How does a nanobody grip a surface where carboxylates lie right beside aromatic and aliphatic side chains? That is the problem at this site on the metallothiol transferase FosB: covering nonpolar groups pays off, but any charge covered along with them needs partners to replace the water it loses. The structures and effects described here all come from computational prediction, and no binding was measured.

The FosB sequence is: MMIKGLYEAHLPVSDLKTSIAFYEKLGLTLAHENERVAFLWIEKGKSWLGIWKADMSTIPYHVATRHVAFQIKTSSIEQIKAWLIEKGISIHPMFGFSEEKQPLVLDNPPQFHAAIYFLDPDENLLECMAPLELDTEENYDIMAYKDWDRKKNPFID

The starting nanobody is: AVQLQASGGGFVQPGGSLRLSCAASGFNFDNAIMGWFRQAPGKEREFVSAITLLGGFTYYADSVKGRFTISRDNSKNTVYLQMNSLRAEDTATYYCAAREWLLGRGGNKEYWGQGTQVTVSS

This is the structural model for those sequences.
């Protein structure tokens, strides 16, 4: 397949220095910047995030253009919330699930995944997501990851 | 059931002020962009103002910029519109509205309140 992956995504920000510091806390590393844009590696040499200085009052607030999800390892699902909180990042409520209930499991056939939701300094919506191995014929309502994990193995309770 | 209960309308002289409130229930207020629209008799409903999830950014129609201020209090599930320097052309029914982010799960839902009347006359 000629396309091998997503190399580049973009978000608008109000202040480059503030946003660079925020994304560096998430483990992204500054590749380069000028007075209008910064690029931060998600995976060095393979993928990066461009953040663009903008007058946010002129930028439409739409989930399709102000929203990025980062992949994490499935083995990190149980640690990601504490990791974000230790960095001073609040978990944003989503689908009626508060911080306490996240990460969530979401059934988006043909894909199933865990997700945790938070905002950057400009209210761009961010997620950390990991794929889950599920039977594609099962349908799940959104639920807390901890409840899904317990349901999958009823003898751990 | 979704409810958007707007209040604070009334009669006011030109140059006066009013503060509208809209109390919300039945949806995830923290995931909703909140807004105000208005409709004068014989006219189409028009956009007045909107505010993002945490209140970090606000949007205004050109006709109200500098005179109106939108705000929200997520702890009370309430959005406000402070209206200053009111003019006769601001006379309308003011509706609060919400657009809840469902991230593709059932589509993004829009909800509308019953409105509150604002009348600006000498």
């Amino acid at each position: 397949m000629m396309i091998k992956g997503l190399y580049e995504a973009h978000l608008p920000v109000s202040d480059l220095k503030t946003s660079i510091a925020f994304y560096e806390k998430l483990g992204l590393t500054l590749a380069h910047e000028n007075e209008r844009v910064a690029f931060l590696w998600i995976e060095k040499g393979k993928s990066w995030l461009g953040i663009w200085k903008a007058d946010m009052s002129t930028i439409p607030y739409h989930v399709a253009t102000r929203h990025v999800a980062f992949q994490i390892k499935t083995s990190s699902i149980e640690q990601i919330k504490a990791w974000l909180i230790e960095k001073g990042i609040s978990i944003h409520p989503m689908f009626g699930f508060s911080e306490e209930k996240q990460p969530l499991v979401l059934d988006n056939p043909p894909q199933f995944h865990a997700a945790i939701y938070f905002l950057d300094p400009d209210e761009n919506l961010l997620e950390c997501m990991a794929p889950l191995e599920l039977d594609t014929e099962e349908n799940y309502d959104i639920m807390a990851y901890k409840d899904w994990d317990r349901k999958k193995n009823p003898f751990i309770d | 059931a979704v409810q958007l209960q707007a209040s604070g309308g009334g009669f006011v002289q030109p140059g006066g002020s009013l503060r509208l409130s809209c109390a919300a229930s039945g949806f995830n207020f923290d995931n909703a962009i909140m807004g105000w629209f208005r409709q004068a008799p014989g006219k189409e409903r028009e956009f007045v103002s909107a505010i993002t999830l945490l209140g970090g950014f606000t949007y205004y129609a050109d006709s109200v910029k500098g005179r109106f201020t939108i705000s929200r209090d997520n702890s009370k599930n309430t959005v406000y519109l402070q209206m200053n320097s009111l003019r006769a052309e601001d006379t309308a029914t003011y509706y609060c509205a919400a657009r809840e982010w469902l991230l593709g799960r059932g589509g993004n839902k829009e909800y509308w309140g019953q409105g509150t009347q604002v009348t600006v006359s000498s």

Residues are numbered sequentially along each chain, without an antibody numbering scheme. Each step changes the best nanobody so far, the incumbent, and is compared with it.

The first step is I33V in CDR1, where Ile33 rests against the target's Tyr61. The change is predicted to boost binding, and the variant becomes the incumbent. Val33 meets the same ring with one carbon fewer. It may fit more comfortably, but the contacts alone don't explain the gain.

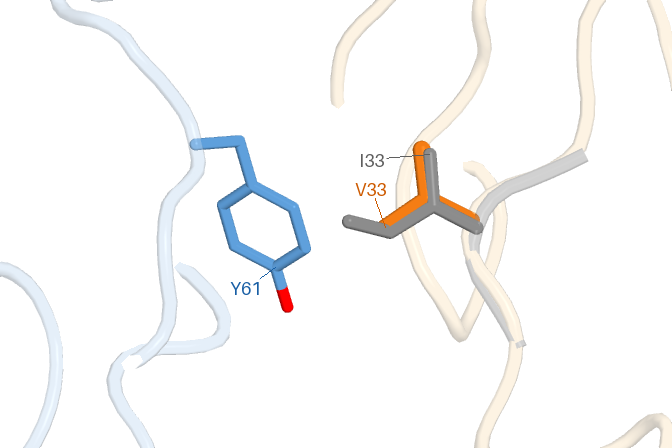
I33V beside FosB Tyr61, with the old side chain in gray, the new one in orange and the target in blue. In every panel, a dashed line is a polar contact in that particular model; the text goes by what most predictions agree on, which may be fewer bonds.

Y59G removes a CDR2 side chain that lies against FosB's Ser57 and Tyr61 and hydrogen-bonds to the backbone of its Ile59. Predicted binding diminishes sharply, so Tyr59 stays. The variant has no reliable bound position, probably because glycine supplies neither the ring's packing surface nor its hydroxyl.

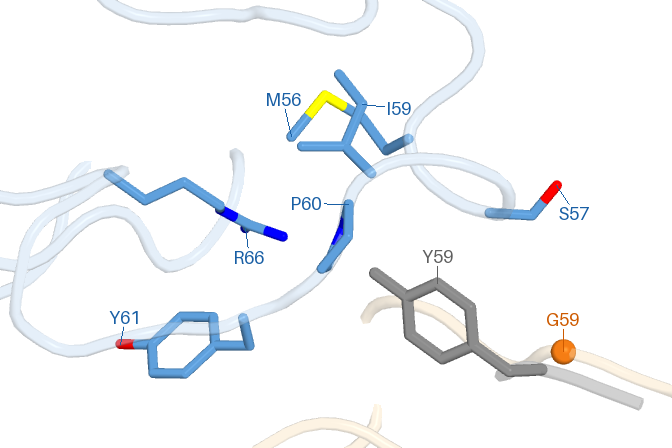
Y59G with target residues including Ser57, Ile59 and Tyr61.

In CDR1, D30T replaces an aspartate whose backbone hydrogen-bonds to the target's His92. This is predicted to diminish binding, and the incumbent stands. Thr30 keeps the backbone bond, and the binder's Leu53 even gains contact with that histidine, so the contacts leave the loss unexplained.

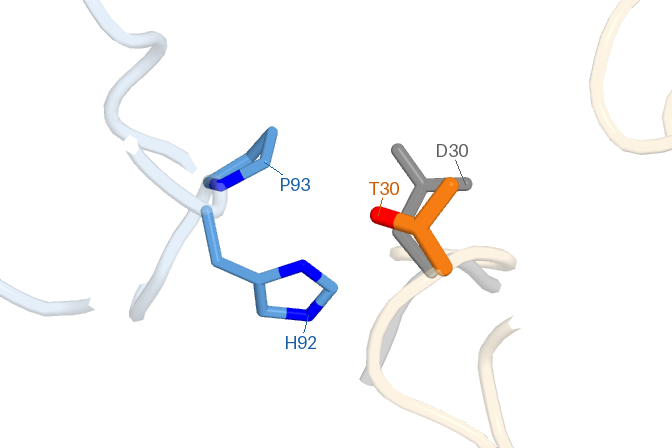
D30T next to FosB His92 and Pro93.

F57H exchanges one ring for another in CDR2, where Phe57 sits against FosB's Met56 and Asp122. The prediction is a boost in binding, and His57 is carried forward. It keeps both contacts and adds a hydrogen bond to Asp122, while the binder's Arg105 picks up the target's Leu106. Histidine likely suits this spot because it offers both a flat face for packing and an NH for the carboxylate.

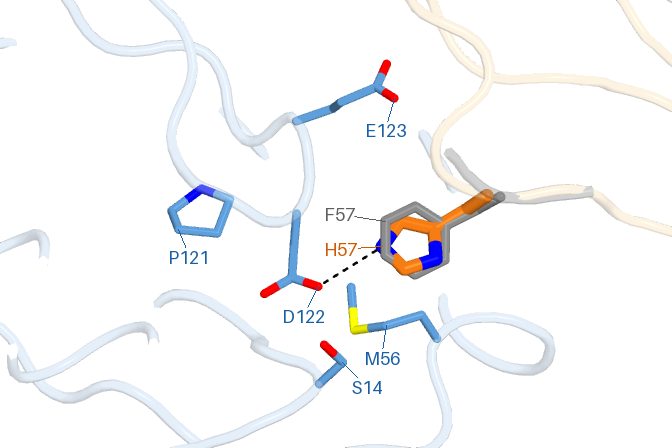
F57H among target residues including Met56 and Asp122.

W101R alters a CDR3 tryptophan that touches Tyr61, His62, Val63 and Leu125 of the target. Binding is predicted to diminish greatly, and Trp101 is retained. The arginine variant cannot be placed on FosB with confidence. A flexible, charged chain is presumably a poor substitute for a broad indole on this largely nonpolar patch.

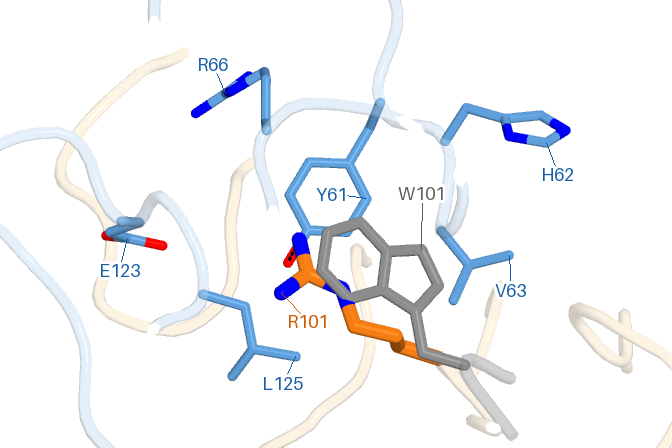
W101R with FosB residues including Tyr61, His62, Val63 and Leu125.

G55D puts a side chain on CDR2's Gly55, whose backbone hydrogen-bonds to the target's Glu123. Modelled binding diminishes steeply, and the change is dropped. No dependable complex emerges. The loop may need glycine's small size or its unusual backbone angles, and an acid next to Glu123 could add repulsion.

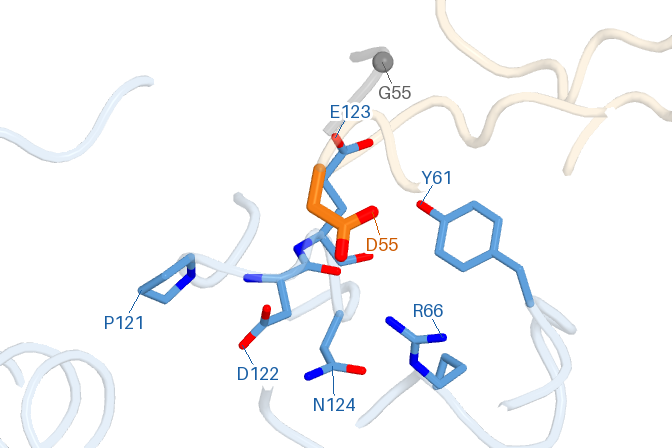
The G55D variant laid onto the earlier design's pose, near target residues including Asp122 and Glu123.

The next step is N31G in CDR1. Asn31 hydrogen-bonds to FosB's His92 and the backbone of its Pro93, and leans on its Met94. The change is predicted to diminish binding severely, so Asn31 remains. Gly31 only grazes His92 and Pro93. Elsewhere, the binder's Leu102 gains contact with target Phe95, and its Arg105 loses target Leu106. The missing amide hydrogen bonds are the likeliest cost.

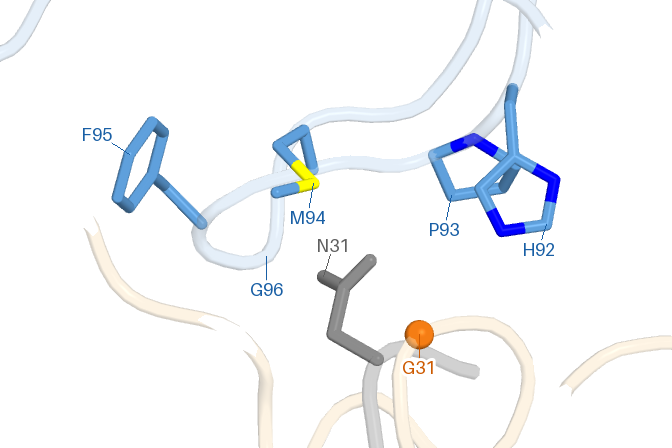
N31G alongside the FosB stretch from His92 to Gly96.

N28V changes a CDR1 asparagine that just brushes the target's Phe95 and Gly96. Computed binding diminishes, leaving the incumbent in place. Val28 makes only glancing contact with FosB's Pro93 and Gly96, while target His92 loses both its backbone bond from the binder's Asp30 and its packing with the binder's Leu54. This suggests an indirect effect on how the loops sit.

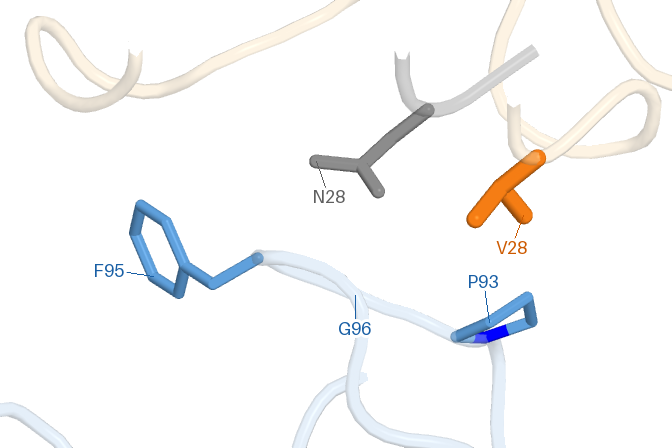
N28V near target Pro93, Phe95 and Gly96.

With L54G, the change falls on a CDR2 leucine that nestles against FosB's His92, Leu119 and Glu123 and bonds to Glu123 through its backbone. It is expected to diminish binding by a wide margin, and Leu54 is kept. Gly54 preserves the backbone bond but none of the packing, and the binder's Asn31 loses its hydrogen bond to His92. Apparently the backbone bond needs the nonpolar contact around it.

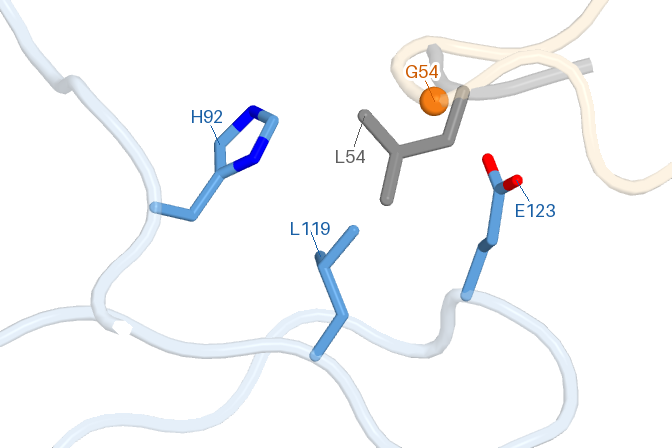
L54G with FosB His92, Leu119 and Glu123.

T52V swaps a hydroxyl for a methyl in CDR2, where Thr52 contacts the target's Tyr61 and hydrogen-bonds to its Glu123. Diminished binding is predicted, so threonine stays. Val52 touches both residues but cannot make that bond, although the binder's Asn28 gains one to the backbone of target Gly96. Since threonine and valine have nearly the same shape, the likely penalty is covering a carboxylate while taking away one of its donors.

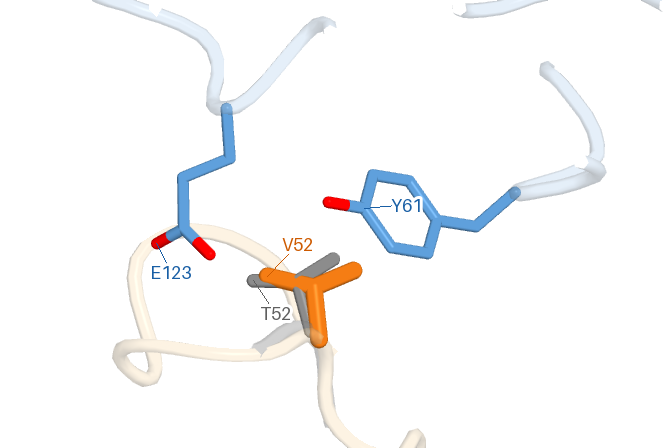
T52V beside target Tyr61 and Glu123.

G55A adds just a methyl to the CDR2 glycine that bonds to FosB's Glu123 through its backbone. This is predicted to diminish binding strongly and is not kept. Ala55 scarcely reaches Glu123, and the bond is gone. The binder's Asn31 also loses its bond to target His92, and its Arg105 loses contact with target Leu106. Alanine is neutral, so crowding or backbone strain accounts for this and the aspartate result better than charge alone does.

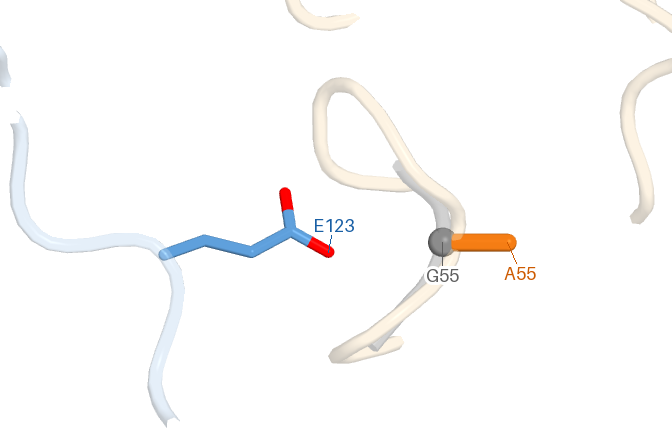
G55A next to FosB Glu123.

In CDR3, N108D changes the binder's Asn108, which has no consistent contact with the target. The change is predicted to boost binding and joins Val33 and His57 in the incumbent. Asp108 only skims FosB's Val63, which is too little to explain the gain. An effect on loop shape or longer-range electrostatics is possible.

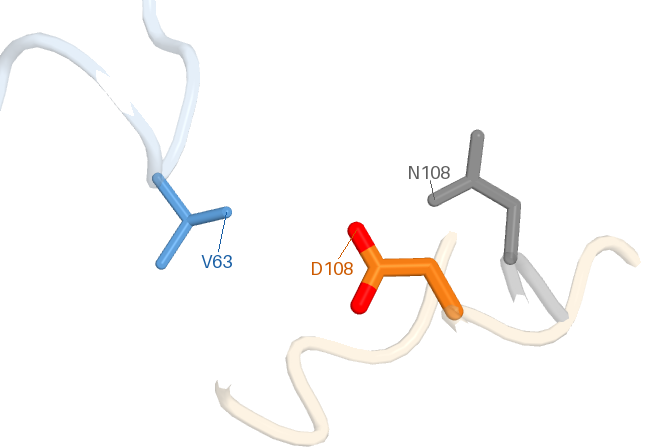
The binder's N108D change with target Val63.

G55F places an aromatic ring at the binder's Gly55, the backbone partner of target Glu123. Predicted binding is greatly diminished, and glycine stays. No trustworthy bound arrangement is found. With acidic, small and bulky replacements all faring badly, this position seems to leave no room for a side chain, or to need a bend that glycine adopts most easily.

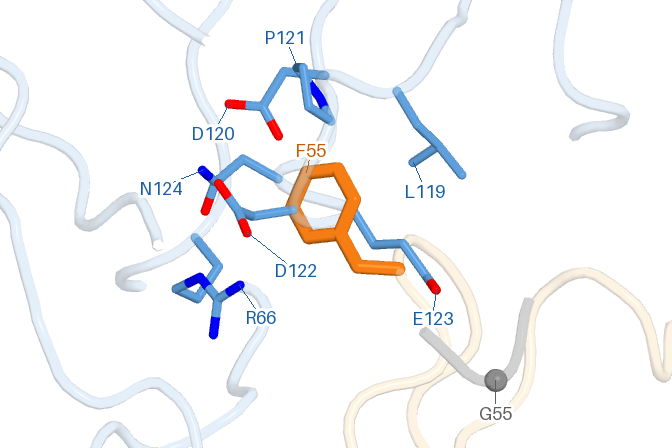
The G55F variant laid onto the earlier design's pose, with FosB Arg66 and Leu119 through Asn124.

R105P replaces a CDR3 arginine that lies along the target's Phe95 and Ile142 and hydrogen-bonds to the backbone of its Asp107. Binding is computed to diminish steeply, so Arg105 is retained. Pro105 makes no lasting contact with FosB. The binder's Leu53 and Leu103 gain contacts with target His92 and Val63 respectively, while its Tyr59 loses a bond to the backbone of target Met56. The loss probably reflects proline's short reach and lack of donors, and its ring may also distort the loop.

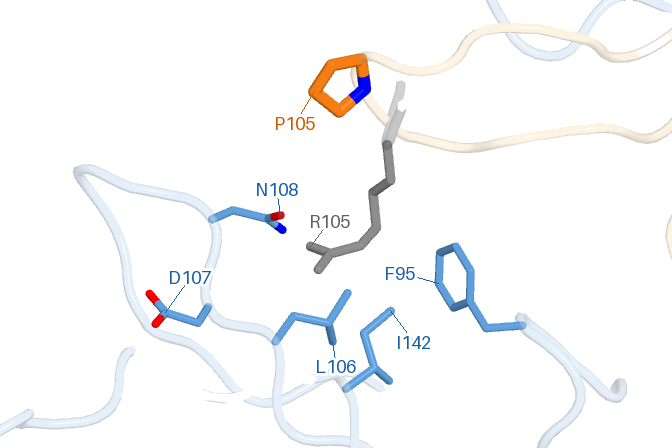
R105P with target residues including Phe95, Asp107 and Ile142.

H57K changes the CDR2 histidine that touches FosB's Met56 and Asp122 and hydrogen-bonds to the latter. It is predicted to diminish binding heavily, and His57 remains. The lysine variant gives no convincing complex, despite the prospect of a salt bridge. Taken with the phenylalanine comparison, this suggests that the position needs a ring first and benefits from a donor on that ring.

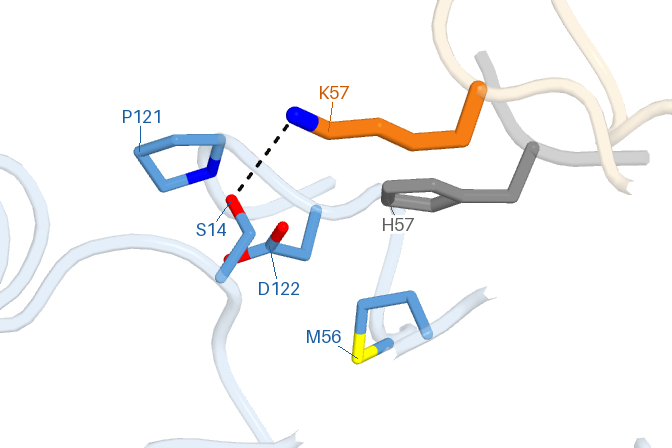
H57K near FosB Ser14, Met56, Pro121 and Asp122.

The best design of the series carries I33V, F57H and N108D. Together they are predicted to boost binding greatly over the start, and the interface is modelled with confidence.

Its sequence is: AVQLQASGGGFVQPGGSLRLSCAASGFNFDNAVMGWFRQAPGKEREFVSAITLLGGHTYYADSVKGRFTISRDNSKNTVYLQMNSLRAEDTATYYCAAREWLLGRGGDKEYWGQGTQVTVSS

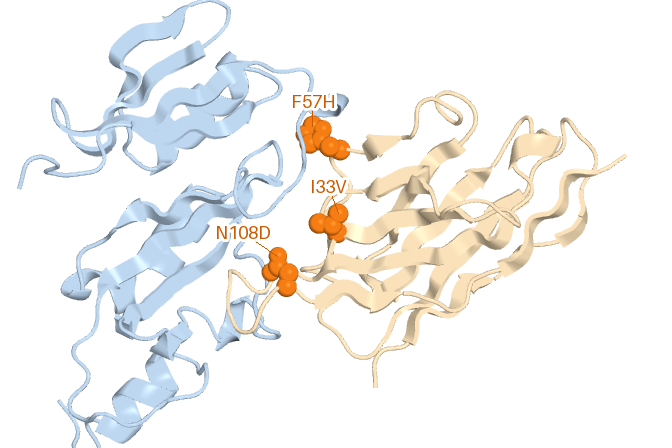
The whole final complex, with FosB in pale blue, the nanobody in pale orange and the side chains that differ from the start as orange spheres.

For this site, the predictions favor a binder that surrounds FosB's Glu123 with neutral hydrogen-bond donors from CDR2: a hydroxyl at position 52 and the backbone of residues 53 to 56, with leucine at 54 for packing and glycine at 55. Next to that loop, they favor a polar ring, His57, against the target's Met56 and Asp122. The target's Tyr61 is best served by the binder's compact Val33 and its large aromatics Tyr59 and Trp101.

Along FosB's His92 to Phe95 loop, the preferred binder residues are Asn31 for its amide and Arg105 for its reach and donors. The binder's Leu103 also covers nonpolar surface there, though it was never varied. Its Asn28, Asp30 and Asp108 are favored over the alternatives tried, for less evident reasons. The predictions argue against any side chain at 55, against cutting 31, 54 or 59 back to glycine, against valine at 52 or proline at 105, and against trading the rings at 57 and 101 for flexible cations.